The target was transmembrane protein 191C from Boreoeutheria, and the sequence used may represent just one domain of it.

Target sequence: MAATQELLLQLQKDNRDGRQRKQELEKLMRGLEAESESLNQRLQDLSERERSLLRRRSQAAQPLQGEAREAARERAERVRRRLEEAERHKEYLKPGKPRPYKPRP

The binder was a 65-residue minibinder with two helices joined by a short loop.

Starting design: MSRSDRRERRHAQRIARALLLDVGANFDAVDEVRARFGGNRRVRRQASAVEASARRNERGARRLL

Folding the sequences together gives this model.
């Protein structure tokens, strides 16, 4: 009787402590989510500015002889590489792959 | 088995089932955070601590079933 009641009270206390640990973990996750969302928005803004710049240069360039076309191609490639580097940096903030679910009854 | 003993056992089992629901929520939170941010060192450390706590609580609750 007394031993069972003490066990129940201890288990409930330990469960409350676990709930607090979970809440702290969820708070950390929400902070990382907000940072990831901000980075995504910045990447989208940069991508739109790049596309707009490339469209304006393409429209301003009349039928260009091969040299001007090649120069524009090289510039677009350099911008593309920088965007890929920024995308890799964002993935570092959440590089985890799904782990197998650990079943619990 | 007396009626008093049956009531006490049913009460303990109800508490144990409620504890196991909370344990499951802890495992689900660990799985989600690892899937999304498992490369982060603070996440790994804190998720491992939550998981270890949940395993202990699971074992304790199962003794009441």
């Amino acid at each position: 009787m007394a031993a069972t009641q003490e066990l129940l009270l201890q288990l409930q206390k330990d469960n409350r402590d676990g709930r607090q640990r979970k809440q702290e973990l969820e708070k950390l996750m929400r902070g990382l989510e907000a940072e990831s969302e901000s980075l995504n928005q910045r990447l989208q803004d940069l991508s739109e500015r790049e596309r707009s710049l490339l469209r304006r240069r393409s429209q301003a360039a009349q039928p260009l002889q091969g040299e001007a076309r090649e120069a524009a191609r090289e510039r677009a490639e350099r911008v593309r590489r920088r965007l890929e580097e920024a995308e890799r940096h964002k993935e570092y903030l959440k590089p985890g792959k799904p782990r197998p679910y650990k079943p619990r009854p | 088995m007396s009626r008093s003993d049956r009531r006490e056992r049913r009460h303990a089992q109800r508490i144990a089932r409620a504890l196991l629901l909370d344990v499951g929520a802890n495992f689900d939170a660990v799985d989600e955070v690892r899937a999304r941010f498992g490369g982060n060192r603070r996440v790994r450390r804190q998720a491992s601590a939550v998981e270890a706590s949940a395993r202990r609580n699971e074992r304790g609750a199962r003794r009441l079933l």

The site ran along a helical stretch of the target, roughly from L7 to E33. Target L8 and L11 formed a hydrophobic patch at one end, and L25, L28, M29 and L32 formed another at the far end. Between them lay a polar belt that included D14, N15, R19 and K22. All structures and binding changes described here were predicted by a computational model, and none was observed experimentally. Each variant was compared with the working design, meaning the best sequence up to that point.

## Variant 1: N57H

On the binder's second helix, N57 rested against target D14 and hydrogen-bonded to its backbone. Swapping it for histidine gave a variant that underperformed the starting design in silico. The model could not place this binder reliably, so there were no new contacts to read. A backbone hydrogen bond demands a particular distance and angle, and the bulkier ring may have been unable to match the geometry of the amide.

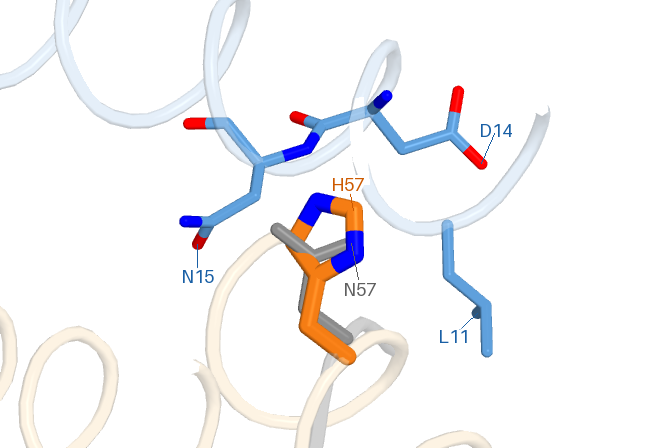
N57H overlaid on the earlier design's pose, with the old side chain in gray, the new one in orange, and target L11, D14 and N15 in blue. Dashes in these pictures mark polar contacts in a single prediction; the description keeps to bonds found in a majority of the models.

## Variant 2: D22A

Binder D22, on the first helix, lay against target N15, hydrogen-bonded to it and formed a salt bridge with target R19. With alanine in its place, the design underperformed in silico. Its binding mode was uncertain, but a methyl group can supply neither charge nor hydrogen bonds, so the swap probably removed an anchor in the polar belt.

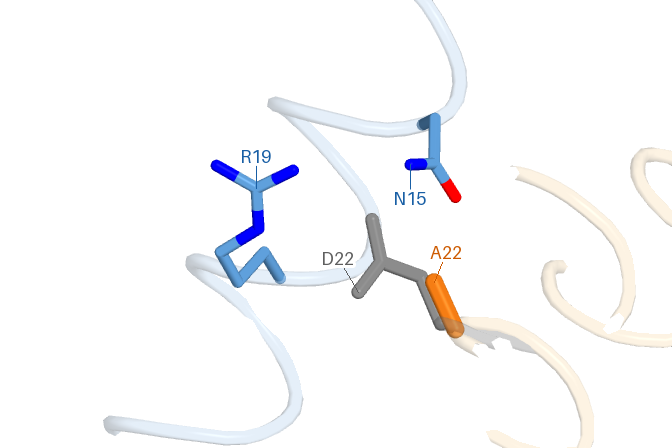
D22A superimposed on the earlier design's pose, beside target N15 and R19.

## Variant 3: Q46F

This swap put phenylalanine on the second helix, where binder Q46 had leaned on target E24 and L25. The variant underperformed in silico, and no dependable complex emerged. Although an aromatic ring might suit the leucine, it would also bring a rigid, nonpolar group up to the glutamate, which may have been the greater cost.

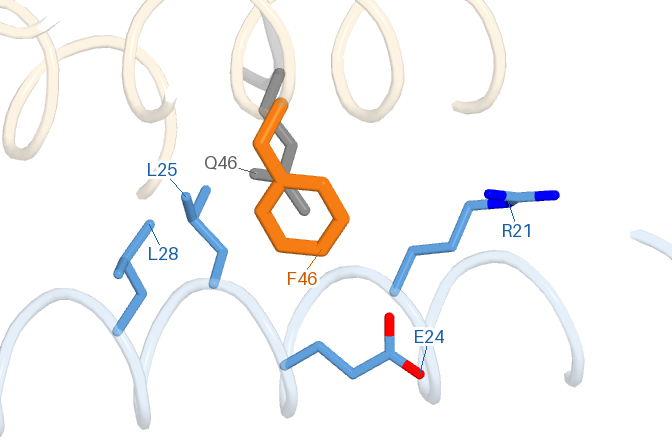
Q46F among target R21, E24, L25 and L28.

## Variant 4: Q46H

The same glutamine, next to target E24 and L25, was changed to histidine. In silico, Q46H underperformed the working design, and its position on the target remained unresolved. Since a polar ring and a nonpolar one both lost ground, polarity alone seemed an incomplete explanation. The slim, flexible shape of glutamine may have mattered as well.

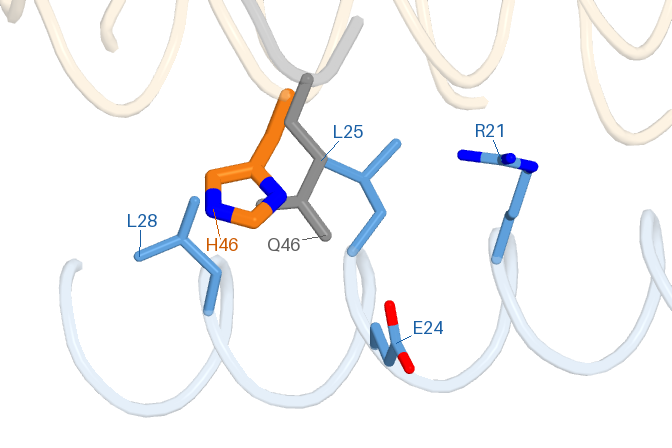
Q46H with target R21, E24, L25 and L28 around it.

## Variant 5: V43Y

Near the start of the second helix, binder V43 made a hydrophobic contact with target L28. Tyrosine at this position underperformed valine in silico. The prediction gave no trustworthy arrangement of the chains, though one plausible reading is that the large phenol ring did not fit where a compact side chain had met the leucine.

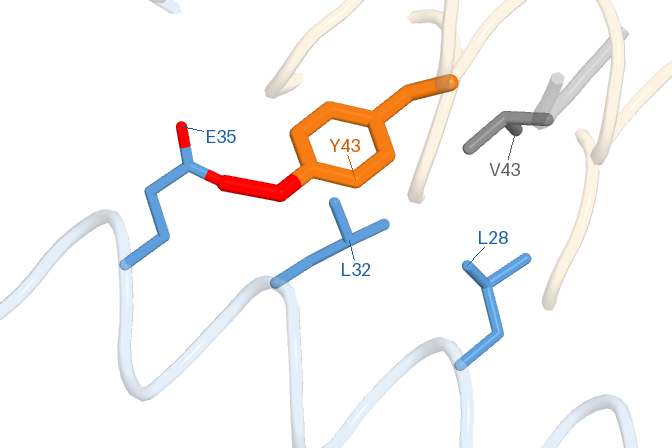
V43Y alongside target L28, L32 and E35.

## Variant 6: V30I

V30I added a methylene group to a first-helix residue that only grazed target L25. The result underperformed in silico, with no convincing docking geometry. The light original contact did not explain this, although it may be that there was less spare room around the valine than such a contact suggested.

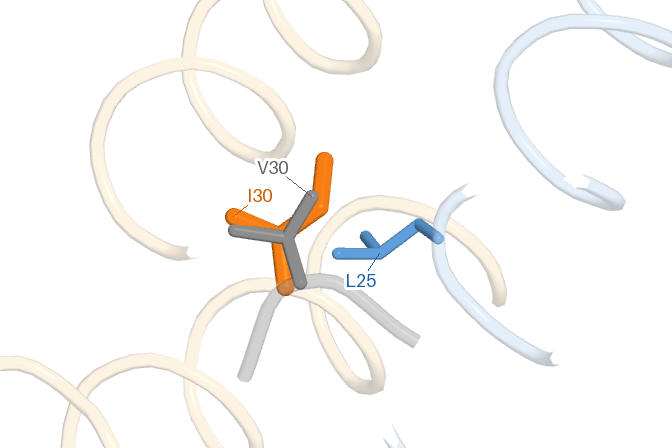
V30I next to target L25.

## Variant 7: F27Y

Binder F27, on the first helix, had no persistent contact with the target, and the swap to tyrosine gave its ring a hydroxyl. The variant ran about level with the working design in silico and was not kept. Y27 found no steady partner either, consistent with a position outside the interface that could tolerate a conservative change.

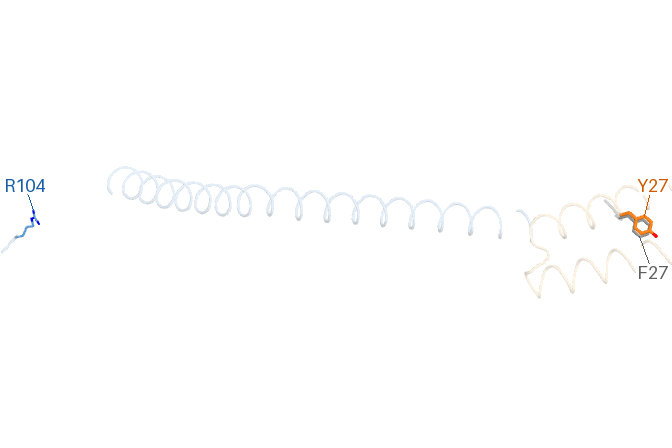
F27Y shown with target R104.

## Variant 8: V43K

Lysine replaced binder V43, the neighbor of target L28. This design underperformed in silico, and the model did not settle on a bound position for it. Bringing a charge into a leucine-rich patch would probably carry a desolvation cost. Taken with V43Y, the result suggested a preference for a compact, nonpolar side chain here.

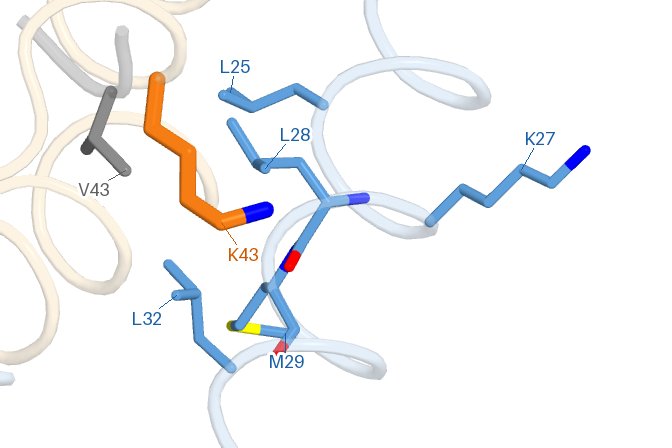
V43K laid over the earlier design's pose, with target L25, K27, L28, M29 and L32.

## Variant 9: G60Y

Toward the end of the second helix, binder G60 just brushed target L11. Installing tyrosine there made the design underperform in silico. The complex was too uncertain to interpret in detail. Glycine lets helices approach closely, so a large ring could have pushed this end of the binder away from the target.

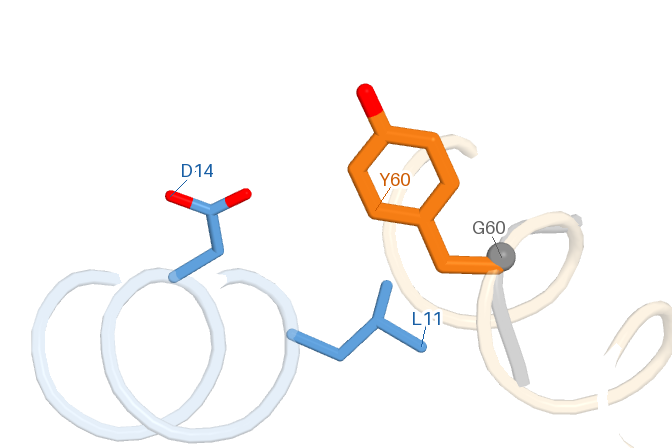
G60Y mapped onto the earlier design's pose, near target L11 and D14.

## Variant 10: A47L

Binder A47, on the second helix, made only glancing contact with target L25 and was enlarged to leucine. The swap underperformed in silico and left the binder without a well-defined placement. Leucine against leucine is a good chemical match, so crowding seemed the likelier problem, echoing V30I beside the same target residue.

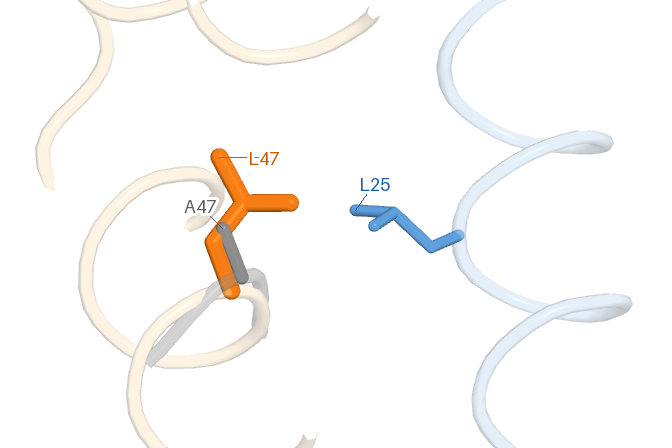
A47L and target L25, with the variant overlaid on the earlier design's pose.

## Variant 11: R56K

The working design was still the starting sequence, in which R56 on the second helix had no lasting contact with the target. With lysine there, the variant outperformed it in silico by a wide margin and became the new working design.

K56 formed a salt bridge with target D14, the residue already held by binder N57, while binder Q46 lost its contact with target L25. Because both arginine and lysine are positive, the gain probably came from geometry. The shorter lysine, with its compact charged tip, may have met the carboxylate more easily than the broad guanidinium group could.

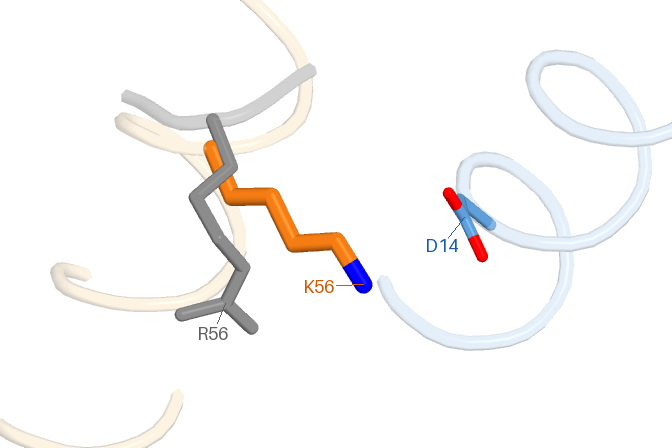
R56K beside target D14.

## Variant 12: D22W

With K56 in place, tryptophan was substituted for binder D22, the partner of target N15 and R19. It underperformed heavily in silico. W22 lay against target G18 and R19, but the hydrogen bond and salt bridge of the aspartate were gone.

The changes spread along the interface, as binder A29, E32 and N57 lost their packing against target K22, M29 and D14, respectively. Binder Q46 gained contact with target L25 and a hydrogen bond to the backbone of target R21, and binder K56 settled against target D14. Since both a small and a large replacement had done worse, the polar chemistry of aspartate was the likely requirement.

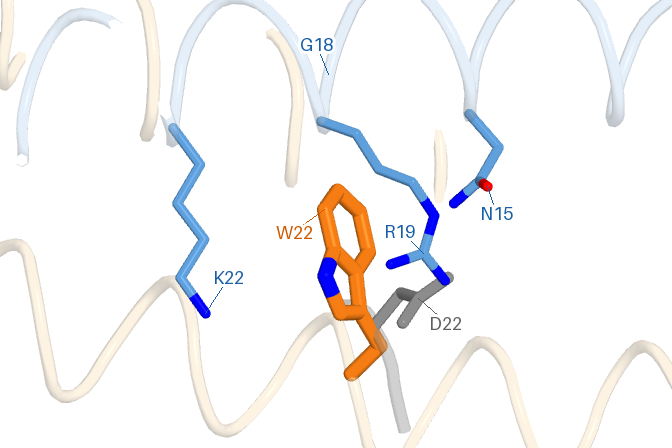
D22W with target N15, G18, R19 and K22.

## Variant 13: I15L

On the first helix, binder I15 sat against target L8 and Q12 and was exchanged for its isomer, leucine. The two designs performed about equally in silico, so isoleucine stayed. L15 reached the same target residues, which suggested that a hydrophobic side chain of this size served regardless of where it branched.

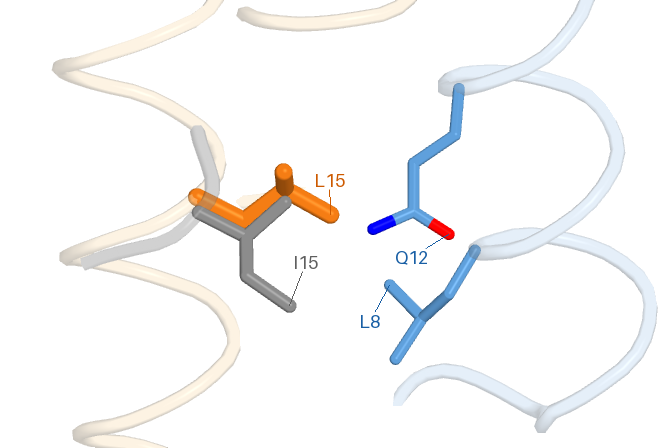
I15L next to target L8 and Q12.

## Variant 14: F37Y

At the end of the first helix, binder F37 lay across target M29, L32 and E33. The tyrosine version underperformed the working design in silico. Y37 kept the same neighbors, binder N26 gained a hydrogen bond to the backbone of target G18, and binder Q46 regained target L25, while binder E32 lost target M29. These contacts offered no clear explanation, though the added hydroxyl may have been awkward to accommodate against a largely nonpolar surface.

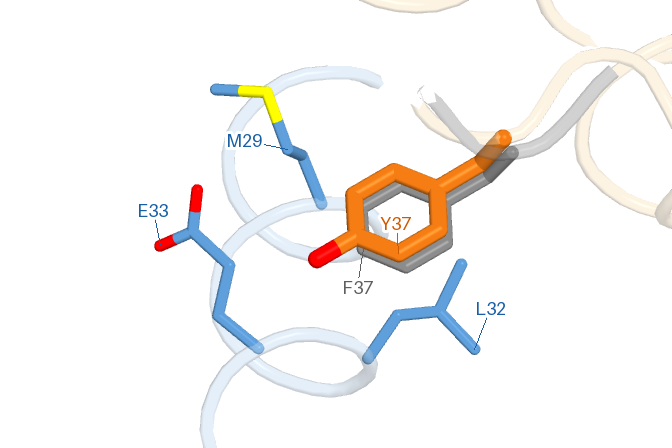
F37Y alongside target M29, L32 and E33.

## Variant 15: F37S

Serine at binder position 37 removed the ring that had covered target M29, L32 and E33. In silico the variant roughly matched the working design, and it was not carried forward.

S37 made no sustained contact, but its surroundings adjusted. Binder N40 in the loop met target L32, binder V43 shifted from target L28 to M29, and binder Q46 hydrogen-bonded to the backbone of target R21, while binder E32 let go of target M29. This repacking may have compensated for the missing ring, whose removal was tolerated better than adding a hydroxyl to it.

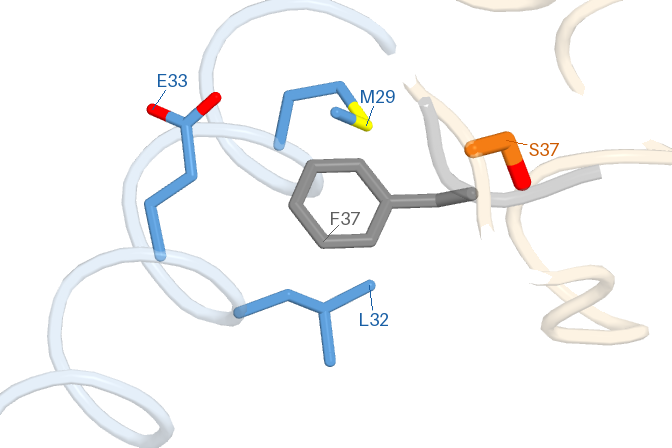
F37S shown with target M29, L32 and E33.

## Variant 16: R36G

Binder R36, on the first helix, rested on target E33 and formed a salt bridge with it. Cutting it back to glycine left performance essentially unchanged in silico, and the working design kept its arginine. G36 did not engage the target, while binder A47 came into contact with target L25. The salt bridge at this edge of the site probably contributed little, as is common for ion pairs exposed to water.

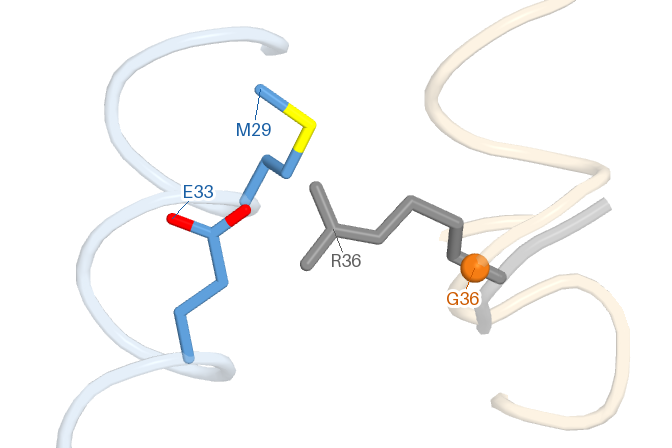
R36G with target M29 and E33.

## Variant 17: V33A

V33A trimmed a first-helix side chain that contacted target L25 and M29. The variant outperformed the working design in silico and replaced it.

A33 still touched both target residues. Binder Q46 now hydrogen-bonded to target E24 and the backbone of target R21 and again lay against target L25, whereas binder A12 and E32 lost contact with target L8 and M29, respectively. The smaller side chain may have let the binder sit more snugly around target L25, and alanine's stronger preference for helices could also have helped.

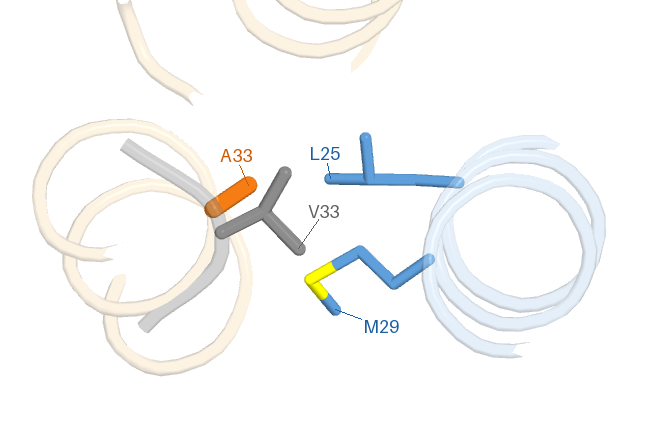
V33A beside target L25 and M29.

## The resulting design and its interface

The best design overall carried R56K and V33A, and it far outperformed the starting design in silico, with a confidently predicted interface.

Final design: MSRSDRRERRHAQRIARALLLDVGANFDAVDEARARFGGNRRVRRQASAVEASARKNERGARRLL

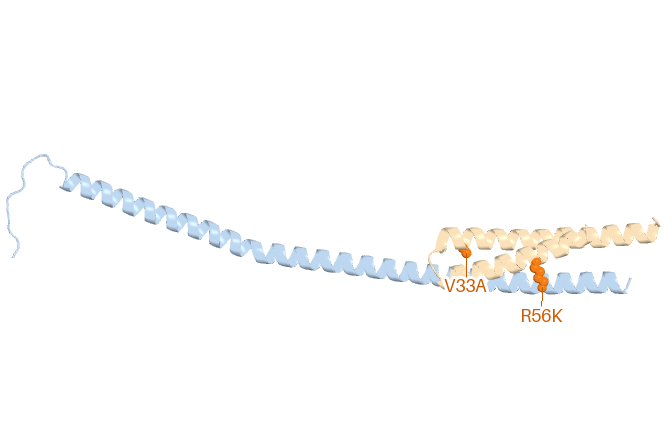
The whole final complex, with the target in pale blue, the binder in pale orange, and the side chains changed by V33A and R56K as orange spheres.

In the target's polar belt, the predictions favored closely matched partners from the binder: aspartate at 22 for target N15 and R19, and lysine at 56 with asparagine at 57 for target D14. At binder position 46 they favored a flexible glutamine, able to reach target R21, E24 and L25, over either ring tried.

Around target L25, L28 and M29, the predictions favored small nonpolar side chains, with alanine at binder positions 33 and 47 and valine at 30 and 43. At the other end, binder I15, L19 and L64 covered the patch formed by target L8 and L11. Leucine served about as well at 15, and the other two positions were not varied. Binder R36 and F37 could each be cut back without a clear predicted cost, despite their contacts.

The changes to avoid, by these predictions, were removing the aspartate at binder position 22, replacing the amides at 46 and 57 with rings, placing tyrosine at 37 or lysine at 43, and adding bulk at 30, 43, 47 or 60.